# Mutating a helical minibinder against a bacterial pyrophosphokinase

The target was bacterial 2-amino-4-hydroxy-6-hydroxymethyldihydropteridine pyrophosphokinase: MKAYLGIGANLGDRAETLRQALVMLNDHDQIDVLAVSGVYETGPVGVLDQPDFLNATAEIETSLDGKALLDVLLETELHFGRKRIKKWGPRVLDLDILLYGLVLIDEPGLNVPHPYLHLRGFVLHPLCDLIPDAIHPTLERSFRSLLDEVDDGAVHRVDNLMLWHTH

The starting design was a 65-residue minibinder: MTREERELEAARRFREEYRENDDYEAFLSAAPPVLATLTTPAAIQALIRIYDMFRREFRRELAAQ

The site combined charged target residues, including Arg84, Arg91, Asp94, Asp96 and Arg120, with nonpolar surfaces at Val47, Leu48, Trp88 and Tyr116. The binder made most of its contacts through helix 3.

All structures and outcomes here were computed, so every statement about binding is a prediction, not a measurement. Each candidate carried two binder mutations and was compared with the reference, the best design up to that point.

## The interface rim and the middle of helix 3

Candidate 1 combined p.Tyr24Phe and p.Arg60Tyr. In helix 2, Tyr24 had hydrogen-bonded to target Lys87 and rested on Trp88, while Arg60 in helix 3 had lain near the target's like-charged Arg84 and Arg91. Predicted binding was essentially unchanged, and the starting design remained the reference. Phe24 kept only the Trp88 contact. Tyr60 met target Leu74, Leu78 and Arg82 and hydrogen-bonded to Glu77, so a gain there may have offset the lost bond.

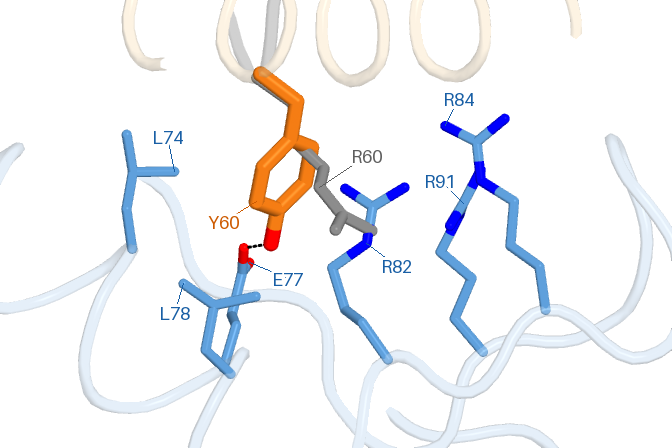
Binder p.Arg60Tyr near target Glu77, Arg84 and Arg91, with the old side chain gray, the new one orange and target residues blue. Throughout, dashed lines are the polar contacts of just the one model drawn; some don't hold up in repeat predictions, and the text doesn't count them.

Candidate 2 introduced p.Asp52Met and p.Arg56Trp into helix 3. Asp52 had formed a hydrogen bond with target His114 and a salt bridge with Arg120, and Arg56 had paired with target Asp94. Predicted affinity was far lower, and the binder could not be placed reliably. Replacing two paired charges with nonpolar bulk probably left their partners unsatisfied.

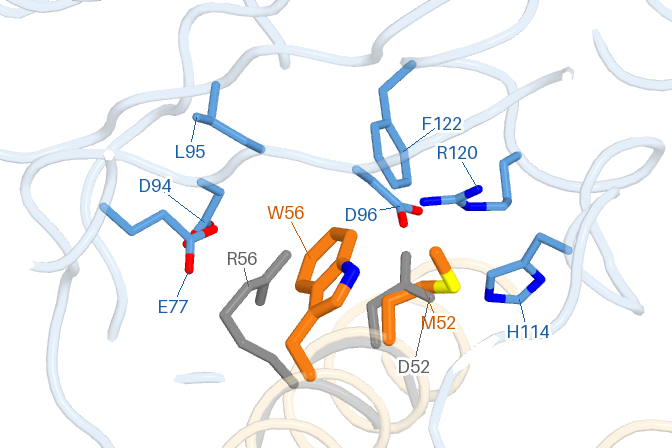
Binder p.Asp52Met and p.Arg56Trp, overlaid on the reference pose, near target Asp94, His114 and Arg120.

Candidate 3 paired p.Arg15Met with p.Arg60Tyr. Arg15, in helix 1, had hydrogen-bonded to the backbone of target Val47, and Arg60 had faced target Arg84 and Arg91. Predicted affinity increased, and this design became the reference. Met15 lay against target Leu48, while Tyr60 repeated its contacts from candidate 1. Relief of charge repulsion and added nonpolar contact plausibly helped, although neither mutation was tested alone.

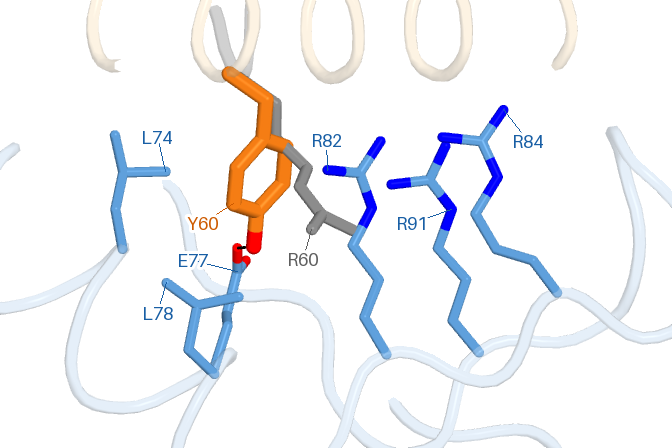
Binder p.Arg60Tyr among target Leu74, Glu77, Leu78 and Arg82.

Candidate 4 carried p.Ile50Leu and p.Tyr60Ile. Ile50 had touched target Leu48, and Tyr60 had occupied the patch around target Glu77. The pair was predicted to be strongly deleterious. Leu50 reached both Val47 and Leu48 of the target, but Ile60 only grazed the surface. A shorter side chain without a hydroxyl probably could not stand in for tyrosine.

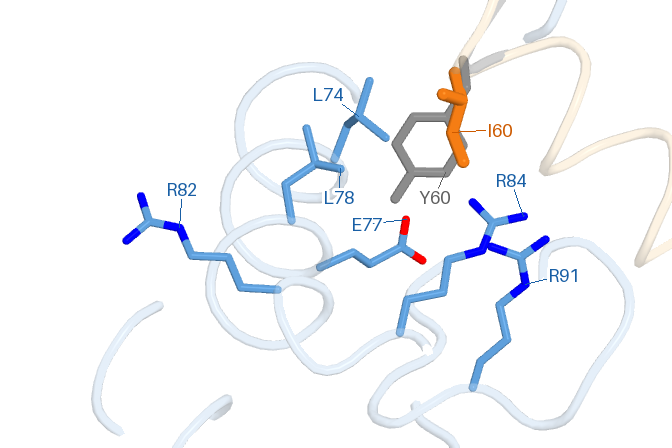
Binder p.Tyr60Ile beside target Leu74, Glu77 and Leu78.

In candidate 5, p.Ile48Trp and p.Phe58Trp enlarged two helix 3 residues. Ile48 had nestled against target Leu119 and Arg120, and Phe58 against target Pro108 and Gly109. Predicted binding was greatly reduced. No dependable arrangement of the complex emerged, so crowding by one or both indole rings was only a possible explanation.

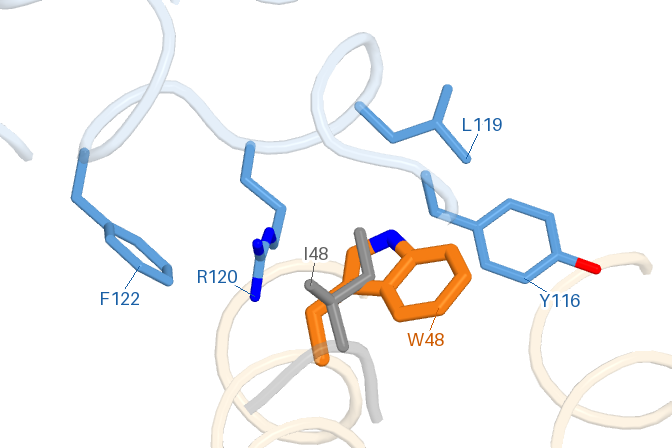
Binder p.Ile48Trp with target Tyr116, Leu119 and Arg120.

## Around target Trp88 and the charged patches

Candidate 6 contained p.Tyr24Trp and p.Arg56Tyr. Tyr24 had leaned on target Trp88, and in this reference Arg56 had bridged target Glu77 and Asp94. Predicted affinity decreased. Trp24 retained the Trp88 contact, while Tyr56 touched both acids and hydrogen-bonded to the backbone of target Leu93. These neutral contacts may have been a poor exchange for the salt bridges.

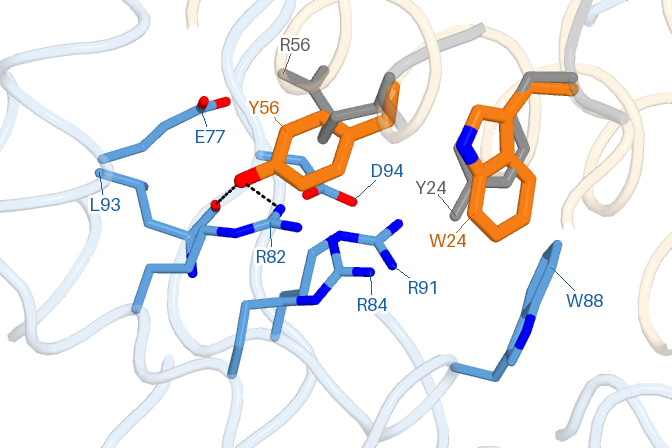
Binder p.Arg56Tyr and p.Tyr24Trp with target Glu77, Trp88, Leu93 and Asp94.

Candidate 7 shortened two side chains through p.Glu57Asp and p.Tyr60Thr. Glu57 had paired with target Arg82, Arg84 and Arg91 and touched Trp88, while Tyr60 had bonded to target Glu77. The combination was expected to reduce affinity. Asp57 held Arg84 and Arg91 but lost Arg82 and Trp88, and Thr60 scarcely met the target. Reach seemed to matter at one or both positions.

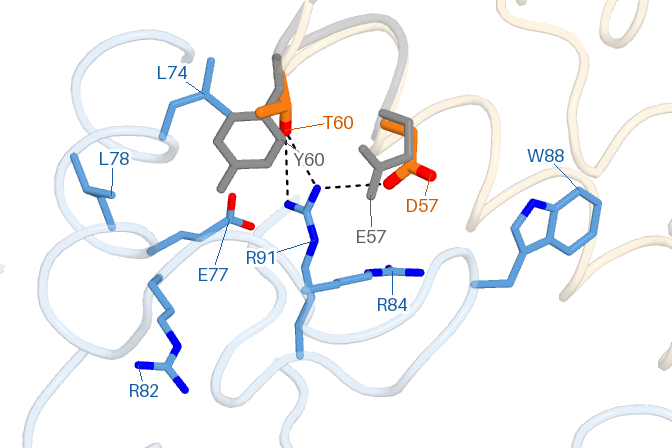
Binder p.Glu57Asp and p.Tyr60Thr near target Glu77, Arg82, Arg84 and Arg91.

Candidate 8 brought together p.Phe54Leu and p.Glu57Gly. Both original residues had contacted target Trp88, and Glu57 had also engaged the target's arginine cluster. Predicted affinity decreased sharply. Neither replacement maintained a target contact. Beyond the lost packing and charge pairing, the flexibility of glycine may have destabilized helix 3.

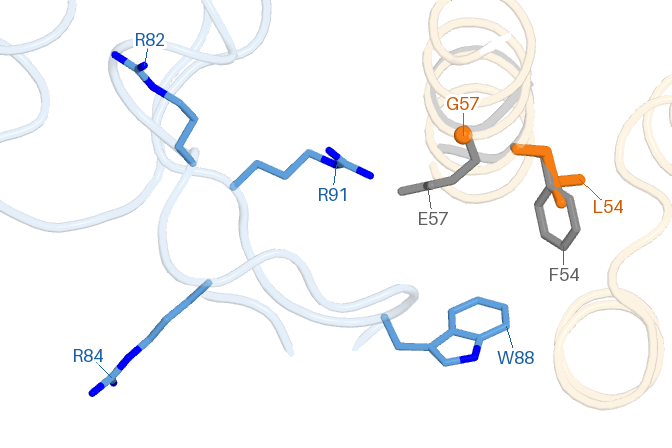
Binder p.Glu57Gly and p.Phe54Leu with target Arg82, Arg84, Trp88 and Arg91.

Candidate 9 joined p.Ile50Leu to p.Arg55Glu. Ile50 had contacted target Leu48, while Arg55 had paired with target Asp96, bonded to the Asn111 backbone and lain against His114. Predicted affinity was lower. Leu50 still touched Leu48, and Glu55 formed a hydrogen bond with His114 and a salt bridge with target Arg120. Those interactions apparently did not make up for what the two mutations removed.

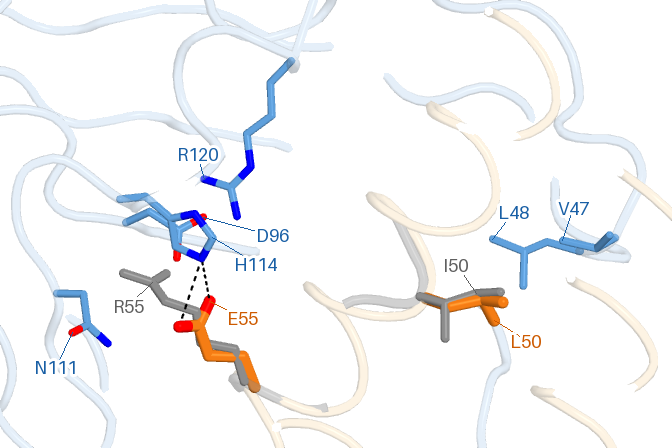
Binder p.Arg55Glu and p.Ile50Leu with target Leu48, Asp96, His114 and Arg120.

In candidate 10, p.Met15Glu altered a contact with target Leu48, and p.Glu57Leu replaced the partner of the target's arginine cluster. Predicted binding was reduced. Glu15 only brushed target Val47, while Leu57 stayed against target Trp88 without any salt bridge. Both were plausible mismatches: a charge beside a nonpolar patch, and a hydrocarbon among positive charges.

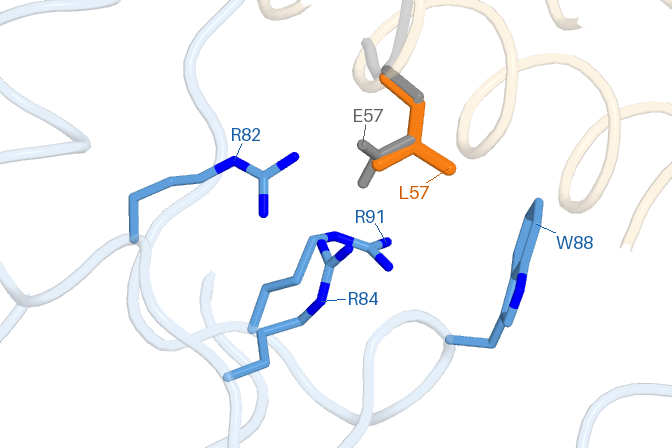
Binder p.Glu57Leu beside target Arg82, Arg84, Trp88 and Arg91.

Candidate 11 tested p.Arg19Gln and p.Arg55Leu. Arg19 in helix 1 had touched target Trp88 and bonded through its own backbone to Lys87. Arg55 had engaged target Asp96, Asn111 and His114. The pair was predicted to be neutral and was not carried forward. Gln19 stayed on Trp88, and Leu55 settled against target Gly109. The salt bridge from position 55 thus appeared dispensable here, suggesting that candidate 9 suffered from its added negative charge or from Leu50.

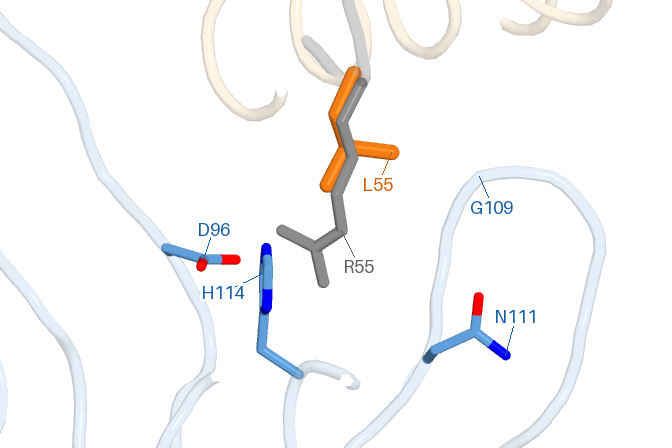
Binder p.Arg55Leu near target Asp96, Gly109, Asn111 and His114.

## The target surface from Thr42 to Phe53

Candidate 12 combined p.Pro41His and p.Arg49Phe. Pro41, early in helix 3, had lacked a persistent contact in the reference. Arg49 had hydrogen-bonded to target Thr42 and lain against Val45, Phe53 and Phe122. The mutations were predicted to be deleterious together. His41 bonded to the backbone of target Asp151, and Phe49 contacted target Val45, Leu48, Gln50 and Phe53. Losing the hydrogen bond at position 49, or the proline's restraint on the backbone, may have outweighed these contacts.

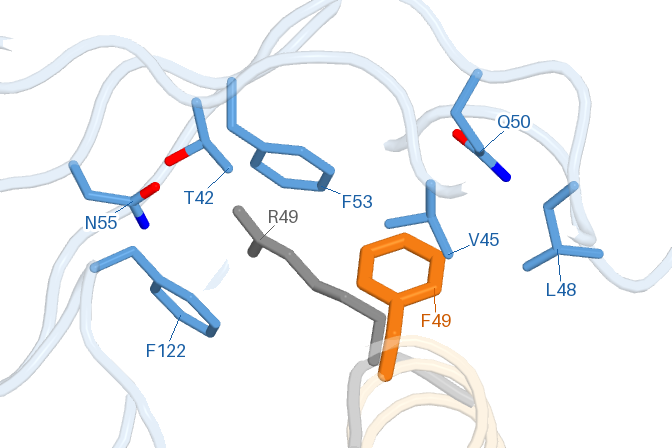
Binder p.Arg49Phe among target Thr42, Val45, Phe53 and Phe122.

Candidate 13 placed aromatic rings through p.Met15Phe and p.Arg49Tyr, where the old residues had touched target Leu48 and the Thr42 region, respectively. Predicted binding was about unchanged, so the reference stood. Phe15 spanned target Leu48 and Trp88. Tyr49 packed as Phe49 had, but also hydrogen-bonded to target Gln50 and Arg91. Position 49 might therefore favor bulk with a polar tip, although the accompanying mutations differed.

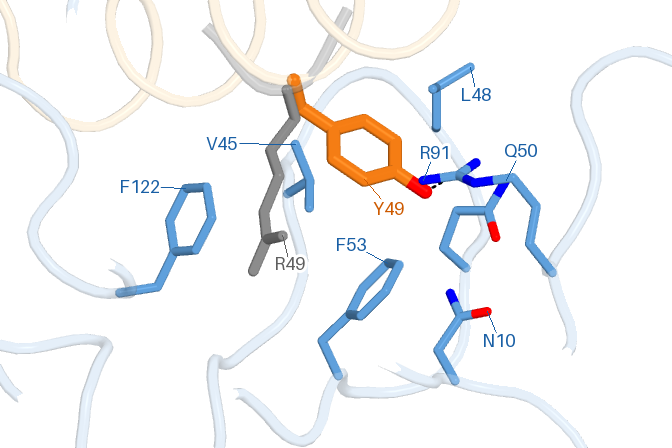
Binder p.Arg49Tyr with target Leu48, Gln50, Phe53 and Arg91.

Candidate 14 carried p.Ala46Val and p.Tyr60Leu. Ala46 had skimmed target Val45 and Val47, while Tyr60 had contacted target Leu74, Glu77, Leu78 and Arg82. Predicted affinity was lower. Val46 rested against Val47, but Leu60 retained only Arg82. As with isoleucine and threonine at position 60, the missing ring and hydroxyl offered a likely explanation.

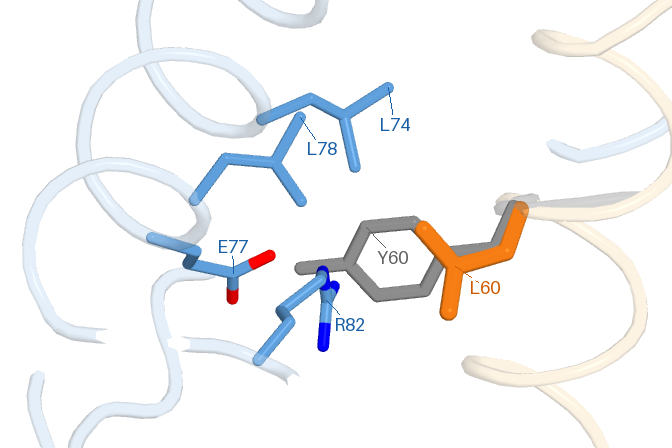
Binder p.Tyr60Leu near target Leu74, Glu77, Leu78 and Arg82.

## Along the length of helix 3

Candidate 15 introduced p.Asp52Thr and p.Leu62Tyr. Asp52 had linked target His114 and Arg120, and Leu62 had touched target Pro108. Predicted affinity decreased steeply, and the binder's placement was too uncertain to assign contacts. The resemblance to candidate 2 suggested a need for the Asp52 carboxylate, though both candidates included another mutation.

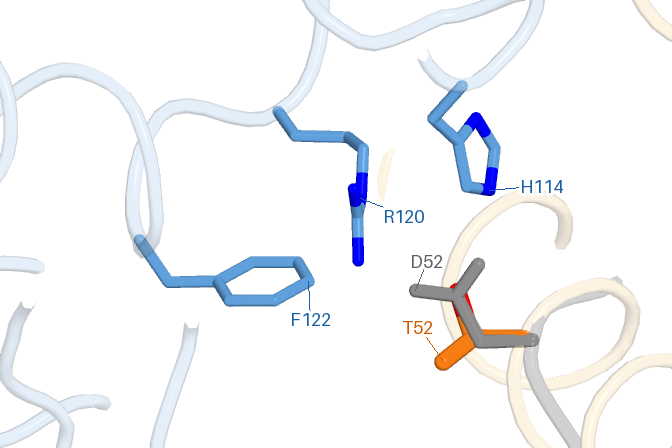
Binder p.Asp52Thr, overlaid on the reference pose, with target His114, Arg120 and Phe122.

Candidate 16 paired p.Tyr24Gln with p.Arg59Ala. Tyr24 had contacted target Trp88. Arg59 had stretched across target Leu70 and Leu74, paired with Asp96 and bonded to the Gly109 backbone. This combination was expected to reduce affinity greatly. Gln24 still reached Trp88, whereas Ala59 made no lasting contact, and binder Tyr51 and Asp52 lost interactions with target His114. Removing the arginine may have loosened the seating of the helix.

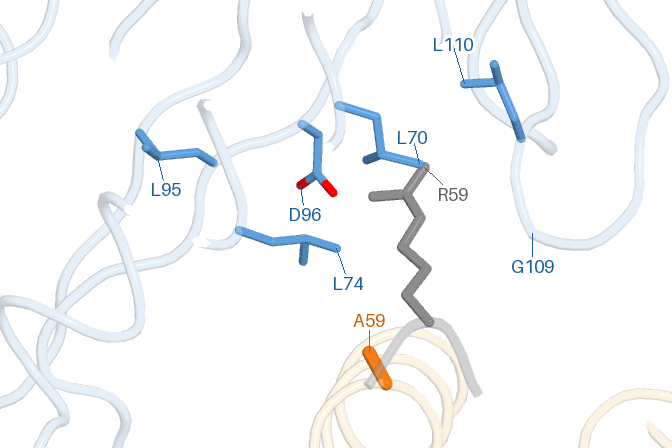
Binder p.Arg59Ala near target Leu70, Leu74, Asp96 and Gly109.

Candidate 17 contained p.Gln45Arg and p.Leu47Phe. Gln45 had hydrogen-bonded to the backbone of target Leu119, while Leu47 had no regular target partner. Predicted binding was improved, and both mutations entered the reference. Arg45 formed a salt bridge with target Asp152 and touched Ala154. Pairing with that acidic loop residue was a plausible cause, although Phe47, still without a steady partner, might have helped through the binder's own packing.

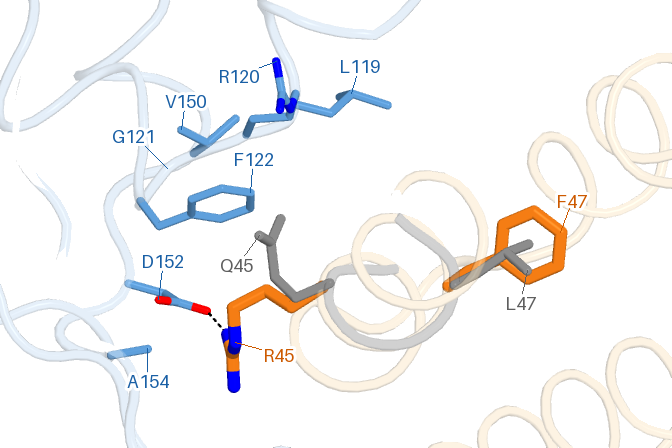
Binder p.Gln45Arg and p.Leu47Phe with target Leu119, Asp152 and Ala154.

Candidate 18 added p.Tyr51Lys and p.Arg59Lys to that reference. Tyr51 had lain against target His114 and Tyr116, and Arg59 had engaged target Leu70, Asp96 and Gly109. Predicted affinity was much lower, with no trustworthy model of the complex. Lysine probably could not reproduce the aromatic face at position 51, arginine's branched hydrogen bonding at position 59, or both.

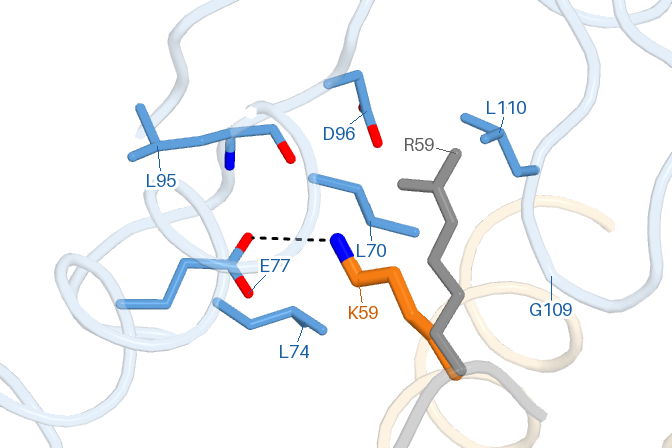
Binder p.Arg59Lys beside target Leu70, Asp96 and Gly109.

## The interface as a whole

The best design overall was candidate 17, carrying p.Arg15Met, p.Gln45Arg, p.Leu47Phe and p.Arg60Tyr: MTREERELEAARRFMEEYRENDDYEAFLSAAPPVLATLTTPAAIRAFIRIYDMFRREFRYELAAQ

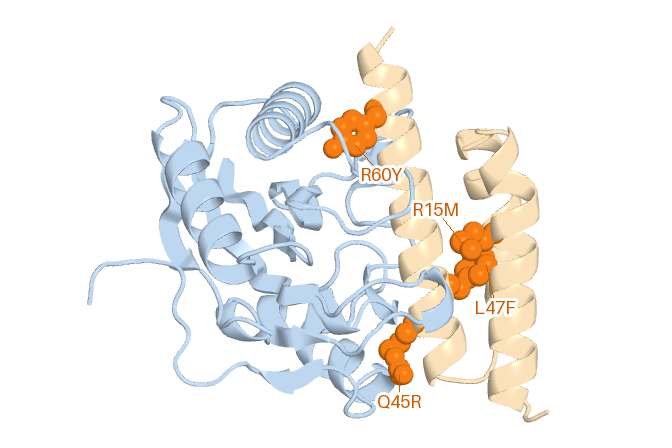
The final complex, with the target pale blue, the binder pale orange and the side chains that differ from the start as orange spheres.

The predictions favored a helix 3 that matched the target's charges locally, although paired mutations left each residue's share uncertain. Binder Asp52 faced target His114 and Arg120, and Glu57 reached the basic patch around target Arg84. Binder arginines at 45, 56 and 59 met target Asp152, Asp94 and Asp96, respectively.

Around these charges, the favored binder kept Ile48, Tyr51, Phe54 and Phe58 for packing. It had a nonpolar residue at 15, a large side chain with a polar tip at 49, and tyrosine at 60 to reach target Glu77. Positions 19 and 55 appeared more tolerant. The predictions argued against removing the charges at 52, 56, 57 or 59, shortening residues 57 or 60, and introducing tryptophans together at 48 and 58 or lysines together at 51 and 59.